Scientist: The chemical problem here is a mixed surface. Phe29, Leu30, Leu33, Met59 and Phe60 of the target offer grease, but Ser27 and Thr32 are polar, some backbone is open to hydrogen bonding, and Arg61 brings a positive charge. A binder must cover the grease without neglecting the rest. The target is a cytosolic fatty-acid binding protein domain-containing protein from Calanoida, and the binder is a 73-residue minibinder.

Target sequence: MDDMVGVWQLRSRDNNFSDFLQCRGVSWFLRTLLTSSQPDMEYKLAADRGTFTKVTRSMFRTSEYTMPTEGEFCPLTTLSGVPEVGRITETSGGNVVLTMSYTDSGEDAATIIHRVEDGKLHVTLKCKDIVCRSVYDKKTDANG
Starting binder sequence: NEVREFLASLSPEQREMFLRLFRRGYRRMVAQAYREAAEEAESEEEAREIFRRHAREFGREVLDAVRIARANR

Colleague: All the structures and binding effects we discuss come from computer prediction, not from a laboratory measurement. Each candidate is built on the current lead, and its mutations are kept only if computed binding goes up.

Scientist: Take p.Met17Gly on the binder's helix 2 together with p.Glu61Gln on helix 3. How does that candidate fare?

Colleague: Predicted binding is reduced, so the starting design stays the current lead. There, binder Met17 packs on target Met59, while binder Glu61 packs on Ser27 and hydrogen-bonds to the backbone of Phe29. The candidate has no reliable modelled pose, so its new contacts can't be read. Glycine has no side chain to cover Met59, which may matter, but the pair doesn't separate the two effects.

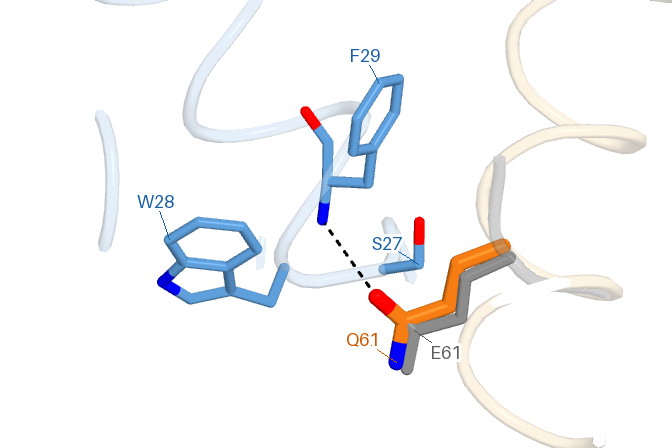
p.Met17Gly with p.Glu61Gln: close-up of position 61 near target Ser27, Trp28 and Phe29, old side chain gray, new one orange, target residues blue. Throughout, dashed lines are the polar contacts of just the one model drawn; the text counts only contacts that most of the models share.

Scientist: And p.Gln14Trp alone, also on helix 2?

Colleague: It is predicted to be deleterious, and Gln14 stays. Its side chain hydrogen-bonds to the backbone of target Met59. No trustworthy pose shows what Trp14 does instead; its much greater bulk may be hard to fit here.

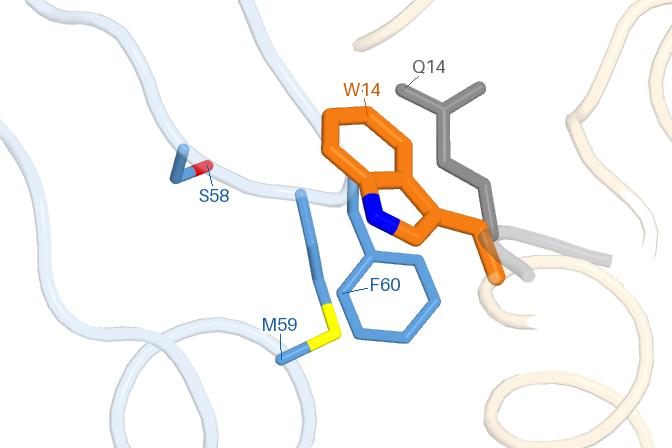
p.Gln14Trp, drawn with target Ser58, Met59 and Phe60.

Scientist: Further along helix 2, what about p.Phe22Ile with p.Gly25Tyr?

Colleague: Computed binding goes down sharply, and neither mutation is kept. The original residues make only slight contact, Phe22 with target Phe29 and Gly25 with target Trp28. The model doesn't settle on a placement for the new pair. A tyrosine is far larger than a glycine and could crowd the interface, though either change might be to blame.

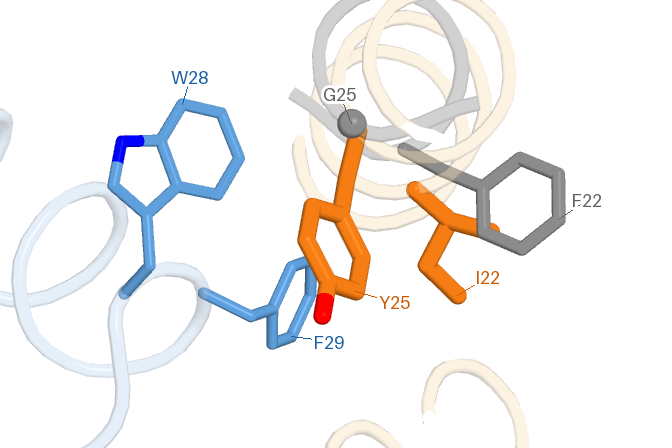
p.Phe22Ile and p.Gly25Tyr, drawn with target Trp28 and Phe29.

Scientist: Now p.Val62Trp on helix 3, plus p.Arg73Asn in the C-terminal loop?

Colleague: The modelled interaction gets much weaker, so both original residues remain. Val62 packs on target Phe29, and Arg73 sits near target Arg61, positive beside positive. Asparagine removes that clash of charge, so the bulky Trp62 is the likelier culprit, but that is only an inference without a dependable pose.

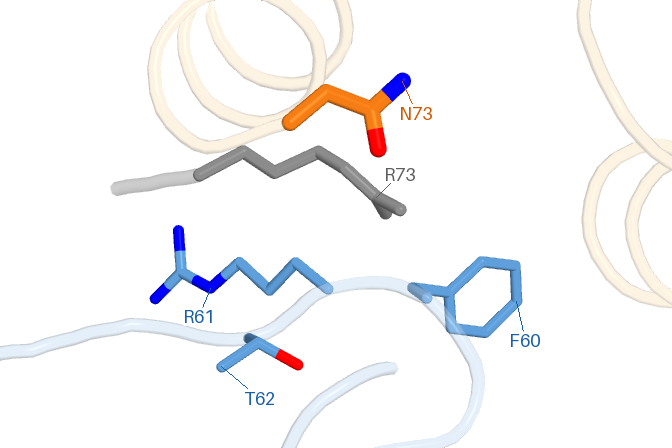
p.Val62Trp with p.Arg73Asn: close-up of position 73 near target Phe60, Arg61 and Thr62.

Scientist: Back on helix 2, p.Phe22Gly and p.Arg28Val together?

Colleague: Predicted binding is greatly reduced, and the current lead holds. Arg28 packs on target Trp28, and Phe22 lightly touches Phe29. Both replacements are smaller, so lost coverage is a plausible reason, but the new contacts can't be resolved, nor can the two contributions.

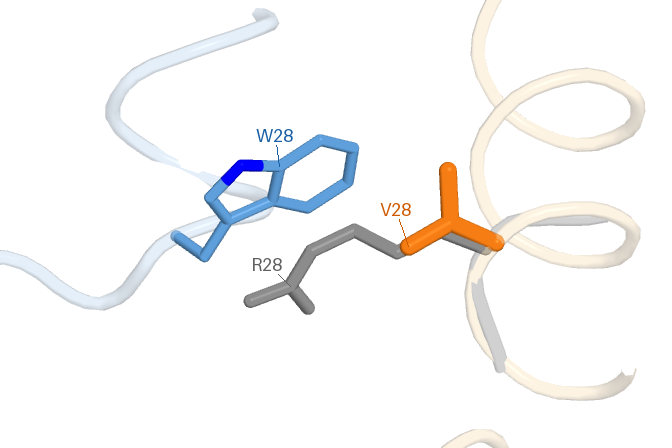
p.Phe22Gly with p.Arg28Val: close-up of Val28 near target Trp28, the variant laid onto the earlier design's pose.

Scientist: Then p.Arg24Asn on helix 2 with p.Ala65Glu on helix 3?

Colleague: Strongly deleterious, by prediction; Arg24 and Ala65 stay. Ala65 packs on target Phe29 and Leu30, whereas Arg24 only grazes Thr32. Glu65 would set a negative charge against two greasy residues, a likely penalty. The model offers no firm pose to confirm it, and Asn24 may contribute.

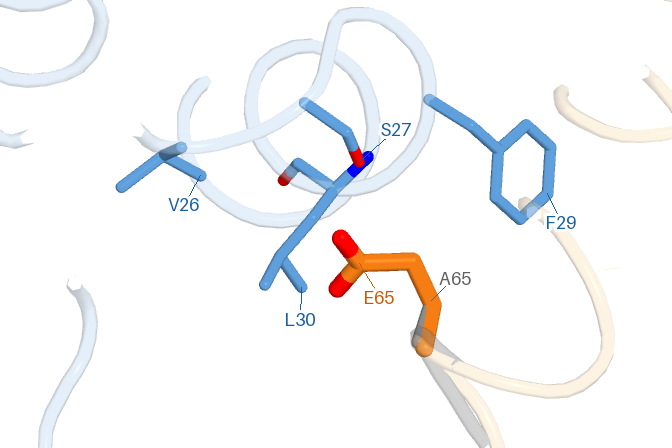
p.Arg24Asn with p.Ala65Glu: close-up of Glu65 near target Val26, Ser27, Phe29 and Leu30, the variant laid onto the earlier design's pose.

Scientist: What of p.Phe18His on helix 2 and p.Arg70Ile on helix 3?

Colleague: Computed binding drops a long way, and neither is carried forward. Phe18 packs on target Phe29, Leu33 and Phe60; Arg70 makes only marginal contact with Arg61. Histidine is more polar than phenylalanine, so it probably suits that greasy trio less well. What the pair does at the interface remains unclear.

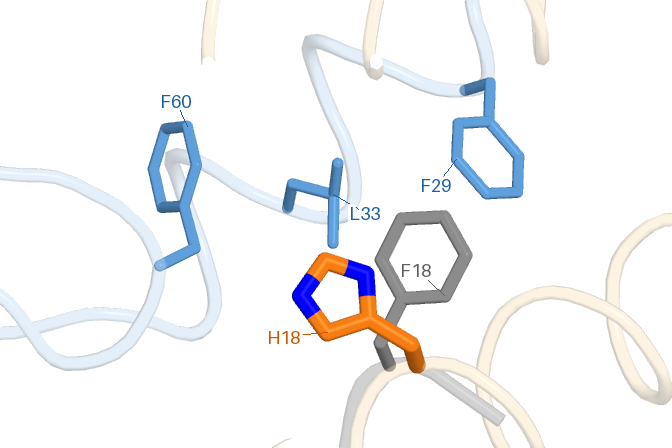
p.Phe18His with p.Arg70Ile: close-up of position 18 near target Phe29, Leu33 and Phe60.

Scientist: On helix 3 and in the loop after it, p.Phe58Glu with p.Arg73Lys?

Colleague: The modelled interaction weakens markedly, leaving the current lead as it was. Phe58 is in slight contact with target Phe29, and Arg73 lies near Arg61. Lys73 keeps the positive charge there, while Glu58 puts a charge near an aromatic ring. Either could hurt, and no confident structure decides between them.

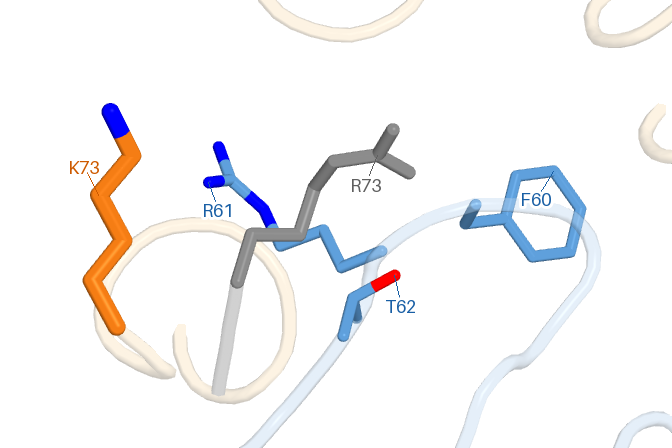
p.Phe58Glu with p.Arg73Lys: close-up of position 73 near target Phe60, Arg61 and Thr62.

Scientist: Does a greasy residue do better at 58? Say p.Phe58Met, with p.Arg70Lys on the same helix.

Colleague: Predicted binding is still reduced, though less drastically than the largest drops. Phe58 and Arg70 return. Both touch the target only lightly, at Phe29 and Arg61 respectively. Both swaps are fairly conservative, and with no readable new contacts the cause stays open.

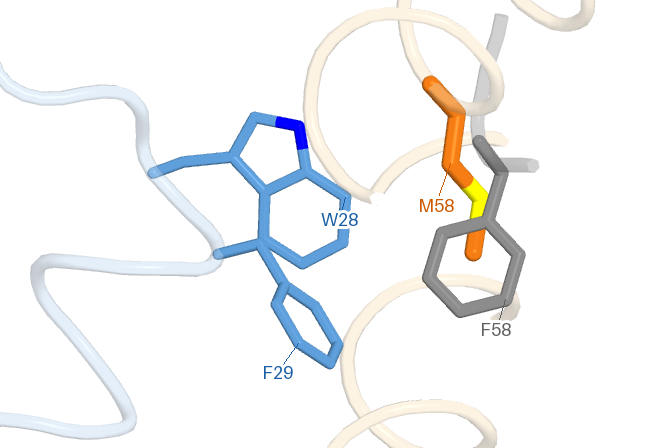
p.Phe58Met with p.Arg70Lys: close-up of position 58 near target Trp28 and Phe29.

Scientist: And p.Glu61Val, again with p.Arg70Lys?

Colleague: Computed binding falls heavily, so Glu61 and Arg70 remain. Glu61 packs on target Ser27 and hydrogen-bonds to the backbone of Phe29. A valine side chain cannot form that hydrogen bond, which probably costs something. Lys70 is present too, however, and the pose is too uncertain to apportion blame.

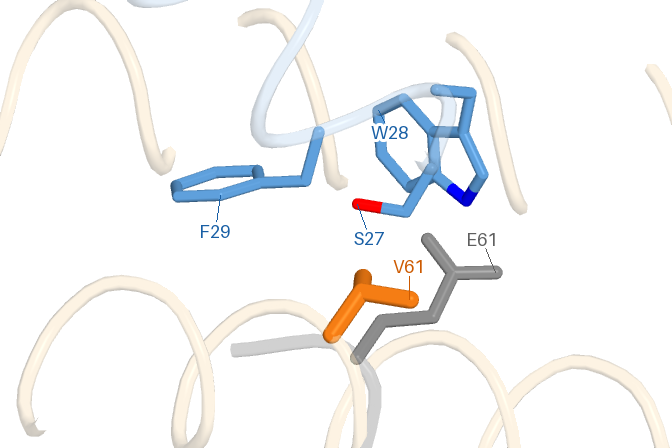
p.Glu61Val with p.Arg70Lys: close-up of position 61 near target Ser27, Trp28 and Phe29.

Scientist: On helix 2, p.Arg24His and p.Arg28Ile?

Colleague: This candidate is predicted to be highly deleterious, and both arginines stay. Arg28 packs on target Trp28, while Arg24 barely meets Thr32. Isoleucine, like valine in the earlier candidate, is shorter than arginine and uncharged, so it may cover Trp28 less well. Again a partner mutation clouds the point, and the new contacts are undefined.

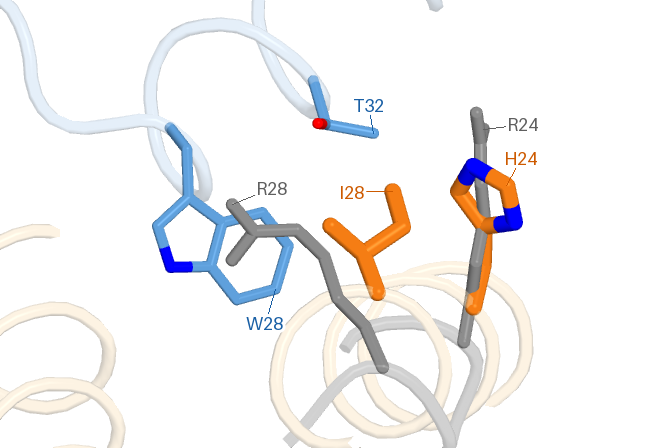
p.Arg24His and p.Arg28Ile, drawn with target Trp28 and Thr32.

Scientist: Next, p.Phe58Glu comes back, now with p.Ile68Arg, both on helix 3.

Colleague: Predicted binding is far lower, and neither mutation enters the current lead. Ile68 packs on target Leu30, and Phe58 lightly touches Phe29. Each greasy residue becomes a charged one, a poor match for greasy neighbours. That likely explains the fall, but not which mutation matters more, since the model gives no convincing pose.

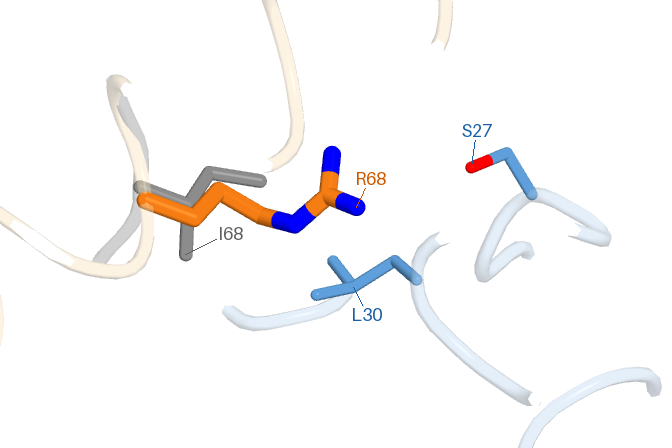
p.Phe58Glu with p.Ile68Arg: close-up of Arg68 near target Ser27 and Leu30, the variant laid onto the earlier design's pose.

Scientist: Tyrosine has a polar group that tryptophan's larger ring system arranges differently. Does p.Gln14Tyr, by itself, suit helix 2?

Colleague: No, the modelled interaction gets weaker, and Gln14 is kept. As before, what is at stake is its hydrogen bond to the backbone of target Met59. Tyr14 has no well-defined pose. Two large aromatics have now fared poorly here, so size may be the shared difficulty.

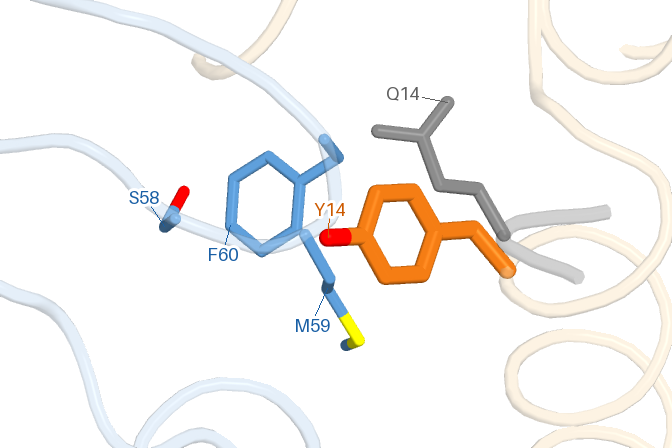
p.Gln14Tyr, drawn with target Ser58, Met59 and Phe60.

Scientist: Then p.Glu61Gln again, this time with p.Arg73Gln in the loop?

Colleague: Predicted binding is improved, and both mutations join the current lead. Gln61 keeps what Glu61 had: packing on target Ser27 and the hydrogen bond to the backbone of Phe29. Gln73 makes no steady contact, but it removes a positive charge from beside Arg61, a plausible source of the gain. Binder Phe58 also now packs on Phe29. The two mutations arrive together, so the credit is shared.

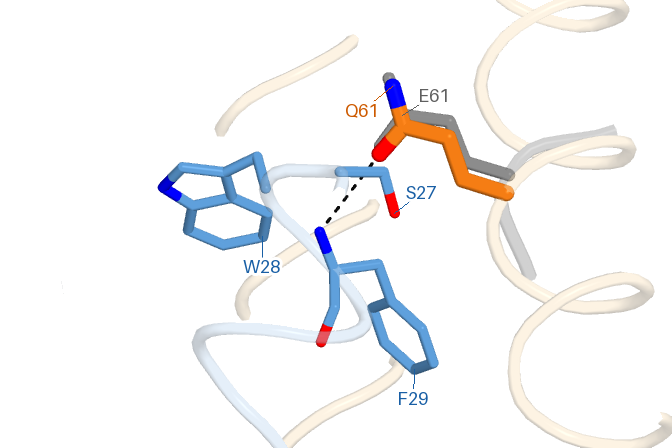
p.Glu61Gln with p.Arg73Gln: close-up of position 61 near target Ser27, Trp28 and Phe29.

Scientist: Building on that, p.Phe6Val on helix 1 and p.Leu10Phe in the loop after it?

Colleague: Computed binding goes up again, and both are carried forward. In the lead they modify, Phe6 and Leu10 each only brush target Phe60. Val6 loses that touch, while Phe10 packs on Phe60, aromatic against aromatic, which probably helps. Elsewhere, binder Gln14 gains packing on Phe60, Met17 on Ser36 and Gln61 on Phe29, whereas Ala65 gives up Leu30. Val6's own share is unknown.

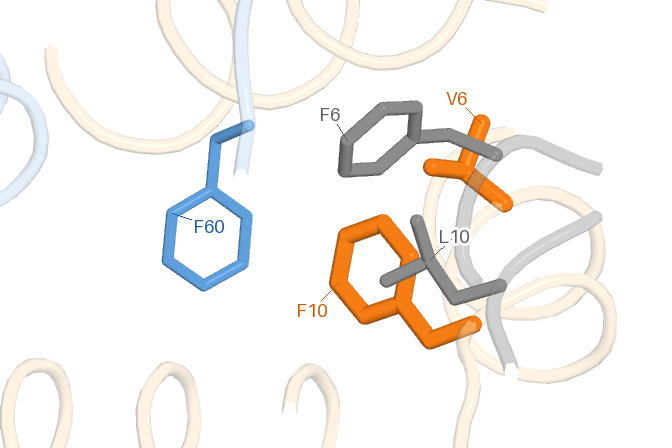
p.Phe6Val and p.Leu10Phe, drawn with target Phe60.

Scientist: And p.Asp64Glu alone, on helix 3?

Colleague: It is predicted to be beneficial, and Glu64 is kept. Asp64 has no steady contact with the target; Glu64 hydrogen-bonds to Ser27 and packs on Leu30. The charge is the same but the side chain is longer, so extra reach is the likely reason.

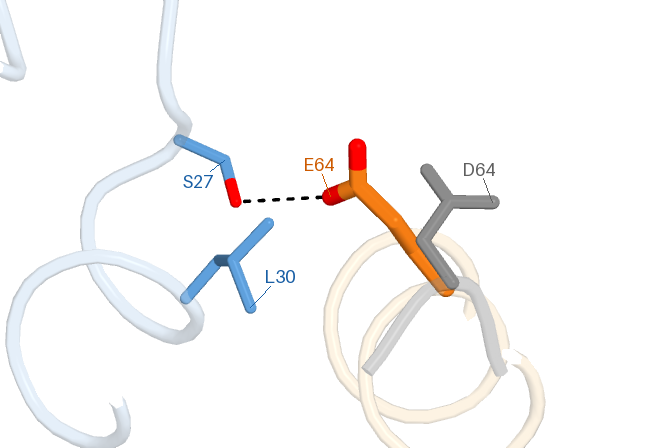
p.Asp64Glu, drawn with target Ser27 and Leu30.

Scientist: Where does that leave the design overall?

Colleague: This current lead is the overall best, with predicted binding far better than the starting design's. It carries p.Phe6Val, p.Leu10Phe, p.Glu61Gln, p.Asp64Glu and p.Arg73Gln.

Final binder sequence: NEVREVLASFSPEQREMFLRLFRRGYRRMVAQAYREAAEEAESEEEAREIFRRHAREFGRQVLEAVRIARANQ

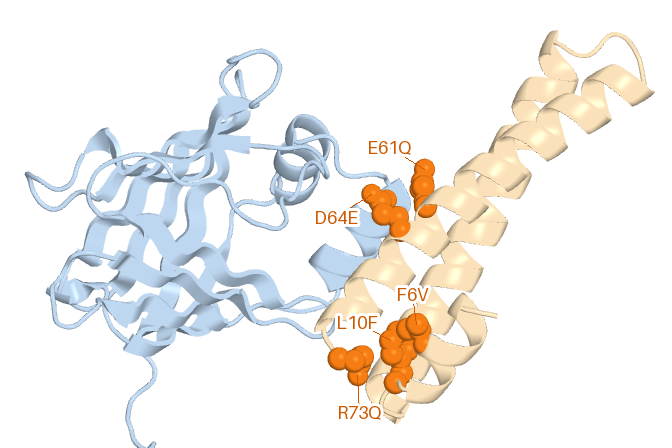
The whole final complex, target pale blue and binder pale orange, with side chains that differ from the start shown as orange spheres.

Scientist: So what does this target want from a binder?

Colleague: The predictions favor a greasy core with polar groups at chosen points. Binder Phe10, Met17 and Phe18 cover target Phe60, with Phe18 also reaching Phe29 and Leu33. Phe58, Val62 and Ala65 meet Phe29, and Ile68 meets Leu30. Leu21 packs there too, on Phe29, Thr32 and Leu33, though no mutation tests it.

Scientist: And the polar positions?

Colleague: Gln14 and Gln61 hydrogen-bond to the target's backbone, at Met59 and Phe29, so side chains that can do this are favored. Glu64 reaches Ser27, Arg28 covers Trp28, and the untested Asn72 hydrogen-bonds to Thr62.

Scientist: What should be avoided?

Colleague: The clearest warning is against large aromatics at 14, where Trp and Tyr each fail alone in the predictions. The rest is more tentative, because those mutations came in pairs: charge at 58, 65 or 68, bulk at 62, glycine at 17, histidine at 18, valine at 61, and short greasy residues at 28. Near target Arg61, a neutral residue at 73 looks preferable to a positive one, but Asn73 sits in a losing pair and Gln73 in a winning one, so that too remains an inference.